# A minibinder against a Salinisphaera ferritin-like protein

The target is a ferritin-like domain-containing protein from an unclassified Salinisphaera.

Target sequence: MKNERVTVLDHAGDRTPSADPARLAGSPIGRRLHGDMARLFGRGDDNPARTVAHRRLRSSACRMLNQSIADCLDLQSQVRQLGWWLRGADYRAQRVLLADAAALIERQVGRLGQRIAALGGTAEGSVRQVAARSGLNDYPDPDADSTAQTDALVLAFGLVSQAMCDDAVELSERGDEVSARLSRRIAALLGGYHARLQPLLDRRSDIETRAPSIMCGQRG

Starting minibinder, 88 residues: GLKEIEAFVDNAPELDEEQKEQAIIMIRILNLVQMEPNPEDKKAFFDMVKAKVKEQGKYGKIAKVAKRYYEKTGNKEGADLVENLMKD

The predicted pose of the binder on its target:
Amino acid sequence: MKNERVTVLDHAGDRTPSADPARLAGSPIGRRLHGDMARLFGRGDDNPARTVAHRRLRSSACRMLNQSIADCLDLQSQVRQLGWWLRGADYRAQRVLLADAAALIERQVGRLGQRIAALGGTAEGSVRQVAARSGLNDYPDPDADSTAQTDALVLAFGLVSQAMCDDAVELSERGDEVSARLSRRIAALLGGYHARLQPLLDRRSDIETRAPSIMCGQRG
Amino acid sequence: GLKEIEAFVDNAPELDEEQKEQAIIMIRILNLVQMEPNPEDKKAFFDMVKAKVKEQGKYGKIAKVAKRYYEKTGNKEGADLVENLMKD
């Protein structure tokens, strides 16, 4: 009886050199684990011959992240501008969504600035820098109809999201995975608002089309 | 999946962007440990990770976020591994 129990447990191979670091590192799970452990614990190989290349990579990353700051701050200003234009109880849901978007953008700009500082660069987000650098179109004419204003904002979210997706690919190709993940994440968050804003454009059209007859019948 | 982990870690305000990447990698590492069916090999893998964490000594915030992820996703083994990771 003891031998059968011991044999079954020992037959599971637990007693072979399973604790041997070389054998464990060679197993399928061990190879994946070793790769991730190197990324987490052992990444610091600052060879002096590579210092110029790392400085050029950091400078290029800071330039891309500063472009993103400018685009995001301009986008935030346009979000706030539309929020001010949408007055009245019929637009409360839109104003809440726009306020939420403005708050999100502010947090993402903070993350971008913090990453630039970590790379040894200078974050550039003054009003004049944003105005000179932003890739967004200007606001629609204040006299443009509300549909044109909403369409311009939806387009702006899409443009910034796509530009940051493109930046994430380039940052990853250059080996700055931290900045790449940040840019990709912000692009996804902005893309979410692009998708959420389109239904609100449809709702504005529905309100304008049906409001007179429905509201007359409901005002009792 | 990896998108779920990234979304959760992204919302951890106490981590900077490098620490967010580190938290994602730590969760991936502990998920790999959990996948090992041989209990002696699983322990050996975990002990390797724990030794590195103790050697470098800077993973407290990252581990706290990883434990929060495992608690939210109902992964009790993962949460216990994180807790053990930070013990002396």

The site is mostly helical. Binder helices 2 and 3 cover a hydrophobic strip of the target (L24, I29, L33, M37, L40, F41), edged by R23, R32, D36 and R39. Helix 1 and the start of helix 2 face a cluster of target arginines, including R111, R181 and R185.

All structures here, and all gains, losses and neutral effects, are computed rather than measured.

## The hydrophobic strip and its surroundings

Trial 1 tries E17K+Q22L+F45L. Binder E17 pairs with target R111, Q22 rests on target L40, and F45 covers target L24, I29, G30 and L33. Binding drops sharply, per model. No reliable pose emerges; placing lysine among arginines is one plausible cause.

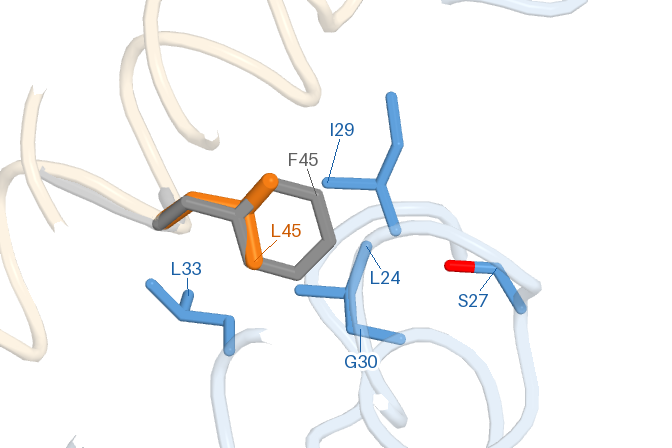
F45L overlaid on the earlier pose by target L24, I29 and L33, with the old side chain gray, the new orange and target residues blue. Dashes in these pictures mark polar contacts in a single prediction; the text follows the consensus of the predictions, so the two can differ.

Trial 2 is E18K+F45M, changing the same phenylalanine and a glutamate that grazes target V178. It would seem to leave predicted affinity much lower. M45 loses target G30, the pose shifts, and binder D10 loses its salt bridges. Either the missing ring or the reversed charge could be responsible.

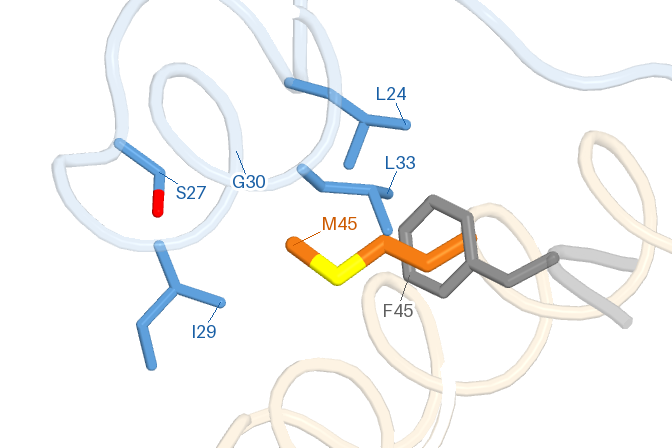
F45M against target L24, I29, G30 and L33.

Trial 3 evaluates E6L+E18D+M26L. The original residues meet target R181, V178 and L40, respectively. The combination hurts modelled binding. L26 keeps its contact and D18 pairs with target R43, but L6 cannot form a salt bridge. In the shifted pose, binder D10 and E17 also lose their bridges to target R111, probably outweighing the new pair.

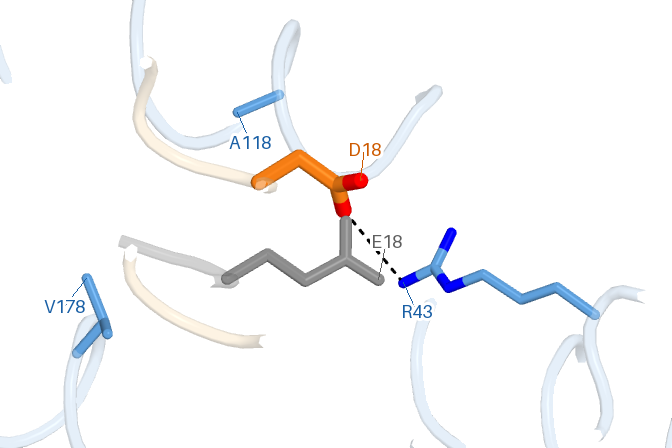
E18D with target R43, A118 and V178.

## The arginine cluster and the helix 3 face

Trial 4 is E17I alone, removing a glutamate that pairs with target R111 and lies against L182. The predicted effect is unfavorable. The binder shifts, and I17 only brushes target A53, suggesting that the carboxylate helps position the binder.

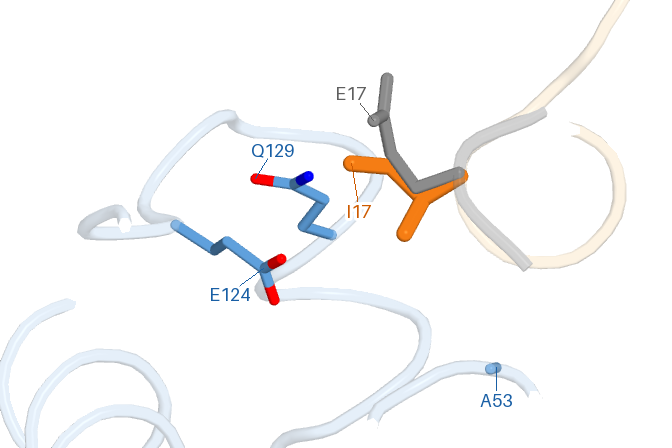
E17I near target A53, E124 and Q129, with the old binder overlaid on the new pose.

Trial 5 is K3E, at a helix 1 lysine with no lasting target contact. When it enters the running best, predicted binding improves. E3 only skims target R185, but binder E6 gains a salt bridge to target R184, and binder E21 one to target R39. A more negative helix probably suits the arginines. K3E is carried forward.

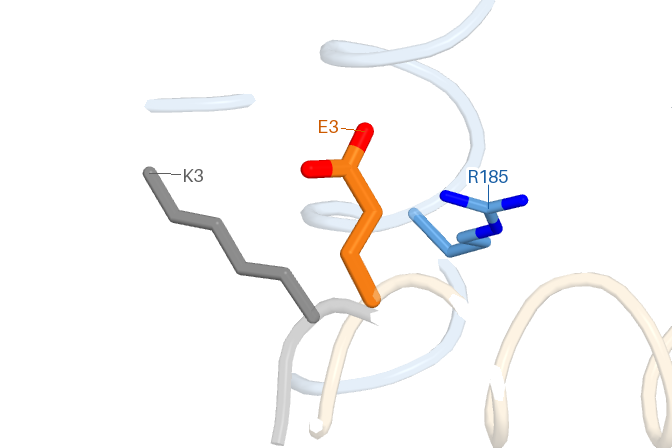
K3E beside target R185.

Trial 6 is E6W+E17D+E36P. Binder E6 pairs with target R184, E17 with target R111 and R181, and loop residue E36 leans on target I29. The computed call: far worse. P36 keeps its contact, but W6 and D17 disengage as the pose moves. Tryptophan lacks the charge, and aspartate may lack the reach.

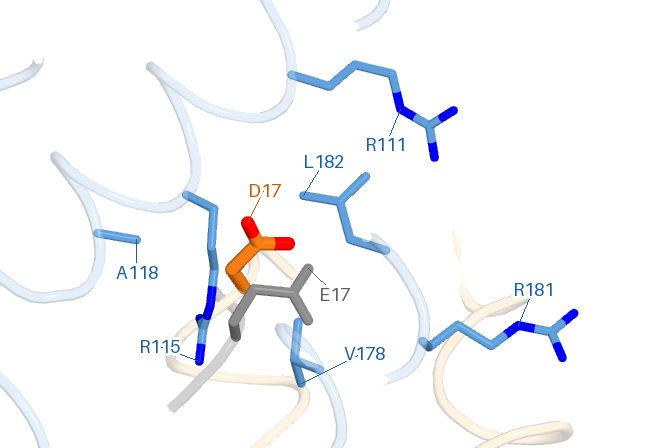
E17D with target R111, R115, R181 and L182.

Trial 7 tries F45Y+K52H+Q56E on helix 3. Binder F45 sits on the strip, while K52 and Q56 touch target F41. Binding drops, per model. Y45 adds hydrogen bonds to target S27 and the L24 backbone, and H52 contacts target M37 and F41, but E56 loses glutamine's hydrogen bond to the F41 backbone. That missing donor, or the cost of burying a hydroxyl, may outweigh the additions.

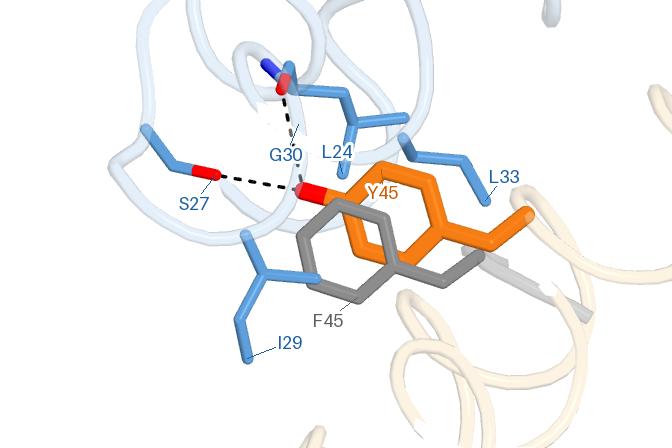
F45Y among target L24, S27, I29 and L33.

Trial 8 is E18K+E36S, at glutamates that brush target V178 and rest on target I29, respectively. Predicted affinity appears much lower. K18 finds no stable partner, S36 scarcely reaches I29, and the shifted binder loses salt bridges from E6 and D10. Both trials containing E18K fare badly, suggesting that positive charge is unwelcome here, though neither isolates it.

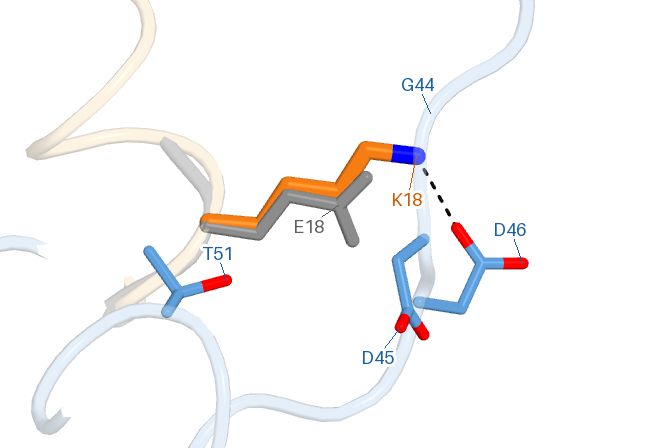
E18K near target G44, D45, D46 and T51, with the old binder overlaid on the new pose.

Trial 9 evaluates D10E+E17W+V33Y. Binder D10 and E17 both bridge to the arginine cluster, and V33 grazes target L33. The set badly hurts modelled binding. With no dependable pose, contacts cannot explain the loss, although disturbing both acids is a likely contributor.

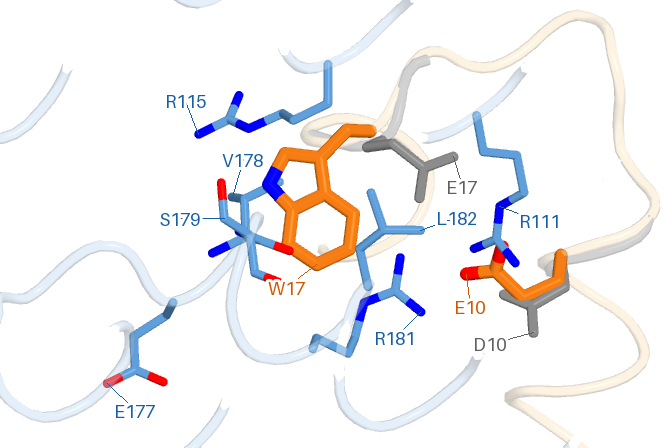
E17W+D10E overlaid on the earlier pose by target R111, R115, R181 and L182.

## The central helix and its flanks

Trial 10 is E21H+M48Q. Binder E21 pairs with target R39 and touches V178, while M48 brushes target M37. The predicted effect is favorable. H21 keeps the V178 contact without the bridge, Q48 lightly meets target L24, L33 and M37, and binder E6 gains a bridge to target R185. The local contacts offer no clear explanation. Both replacements are carried forward.

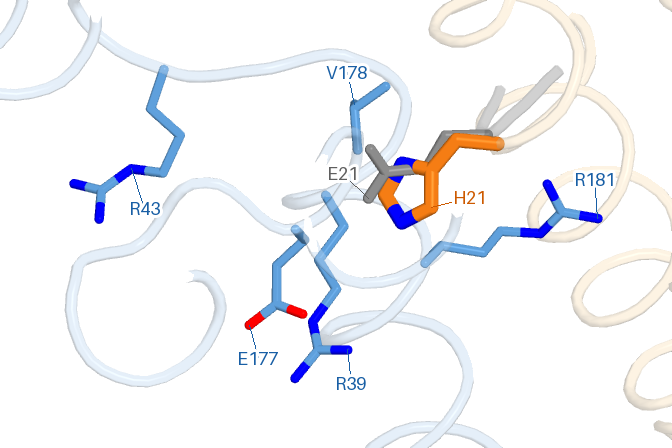
E21H with target R39, E177, V178 and R181.

Trial 11 is E6D+K52E+Y59K. Binder E6 bridges to target R181, R184 and R185, K52 lies on target M37 and F41, and Y59 covers target L40 and F41, hydrogen-bonding to the L40 backbone. With these replacements in the running best, predicted binding weakens. E52 retains its packing, but D6 reaches only R181 and K59 disengages. Shorter reach and lost aromatic packing may both matter.

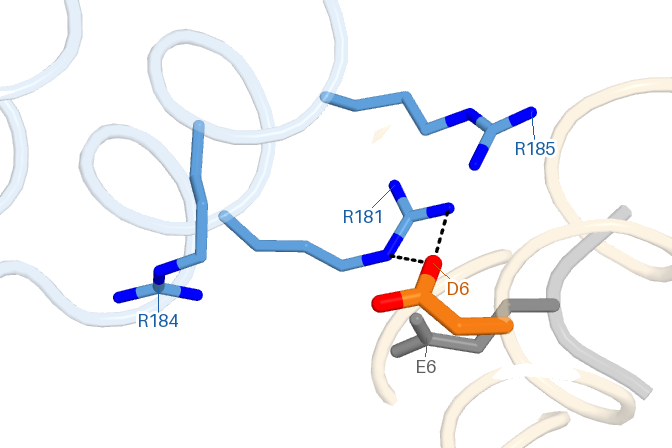
E6D facing target R181, R184 and R185.

Trial 12 is E17A+Q48M. Binder E17 engages target R111, R115, R181 and L182, while Q48 skims the strip. The computed call: far worse. A17 has no stable contact, the restored M48 grazes target M37, and binder E6 loses two bridges. Given E17I, the missing glutamate is the likelier cause.

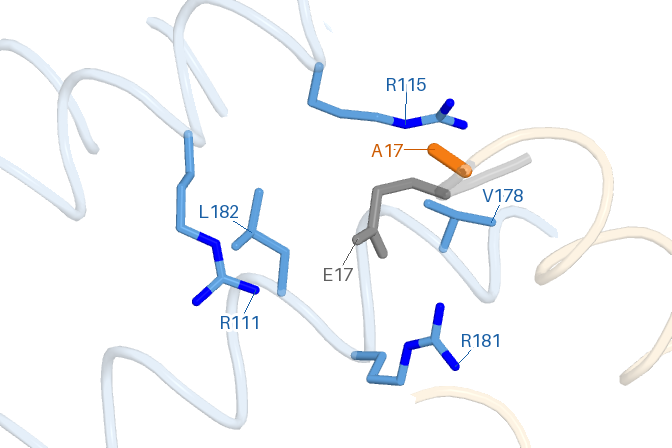
E17A with target R111, R115, R181 and L182.

Trial 13 tries Q22K, where glutamine rests on target L40. Binding holds about steady, per model. K22 makes the same contact, probably because either side chain can offer methylene groups to leucine. The running best keeps Q22.

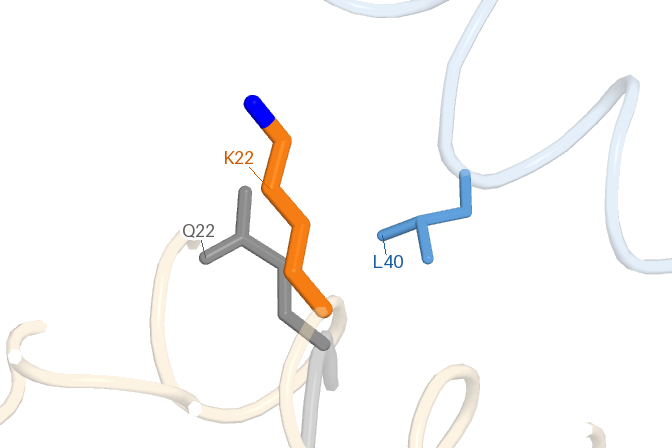
Q22K beside target L40.

## The charged borders and the middle of the strip

Trial 14 is R28Y+Y59S. Binder R28 pairs with target D36 despite the like charge of R39 nearby, and Y59 covers target L40 and F41. The pair would seem to leave predicted affinity much lower. Y28 only brushes target R32 and D36, and S59 loses contact. Giving up both a salt bridge and aromatic packing plausibly explains the drop.

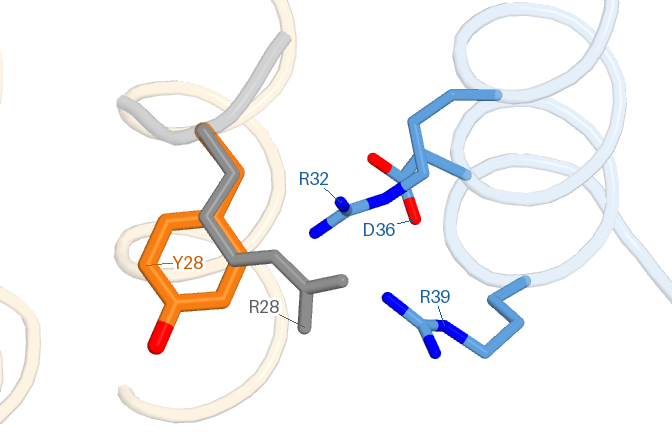
R28Y near target R32, D36 and R39.

Trial 15 evaluates G1S+N11E+M35E. Binder G1 and N11 make no lasting contact, and M35 grazes target I29. The combination helps modelled binding. S1 and E11 stay off the target, while E35, at the end of helix 2, forms a salt bridge with target R32. That pair may contribute, as may the added negative charge overall. All three are carried forward.

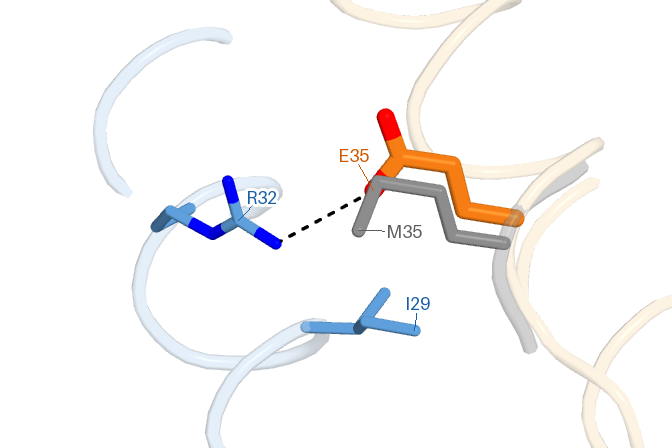
M35E beside target I29 and R32.

Trial 16 is D10E alone, lengthening an aspartate that bridges to target R111, R181 and R185. The predicted effect is strongly unfavorable. E10 keeps all three partners, but binder E6 loses its bridges to target R181 and R184. One extra methylene seems enough to disturb the network these acids share.

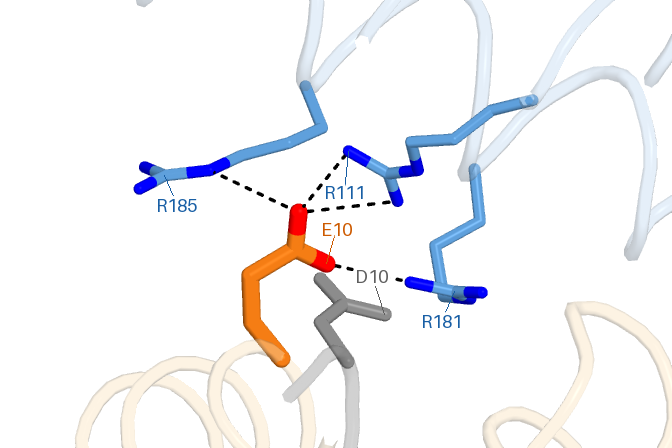
D10E among target R111, R181 and R185.

Trial 17 is I25H+L32V+V33E on helix 2. Binder I25 lies against target D36, R39 and L40, L32 against target R32 and L33, and V33 skims target L33. When these enter the running best, predicted binding is greatly weakened. H25 hydrogen-bonds to target D36 but loses L40, V32 adds target I29, and E33 brushes that same residue. Polar groups probably suit the hydrophobic strip poorly.

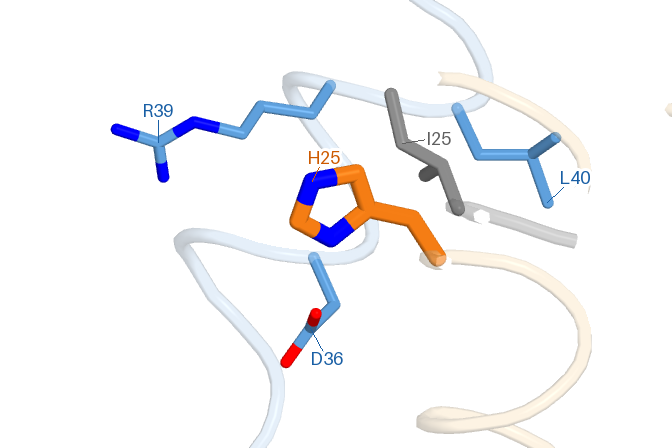
I25H against target D36, R39 and L40.

## The whole interface

The best design comes from trial 15 and carries G1S+K3E+N11E+E21H+M35E+M48Q. Its predicted binding is far better than the starting design's, and its interface is modelled with confidence.

Final sequence: SLEEIEAFVDEAPELDEEQKHQAIIMIRILNLVQEEPNPEDKKAFFDQVKAKVKEQGKYGKIAKVAKRYYEKTGNKEGADLVENLMKD

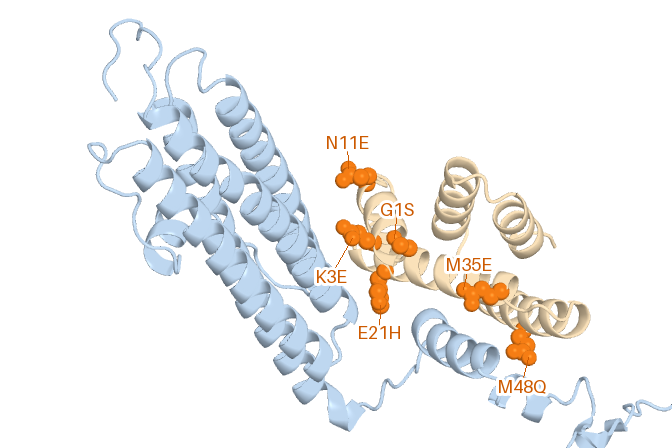
The final complex, with the target pale blue, the binder pale orange and side chains that differ from the start as orange spheres.

The predictions favor acids of particular lengths facing the target's arginine cluster: binder E6, D10 and E17. Single replacements support keeping D10 and E17 and adding E3 nearby. Along the strip's border, they favor complementary charges, with binder R28 against target D36 and binder E35 against target R32, though that evidence comes from combined replacements.

On the strip itself, the favored design keeps hydrophobic binder residues I25, I29 and L32, aromatic F45 and Y59, and Q56 as a donor to the target backbone. None of these is tested alone. Binder position 22 accepts glutamine or lysine.

The predictions argue against lengthening binder D10 or removing the E17 carboxylate and, less directly, against lysine at 17 or 18, loss of the aromatic rings, and polar replacements along the strip. An added hydrogen bond or salt bridge needs weighing against the contacts lost elsewhere.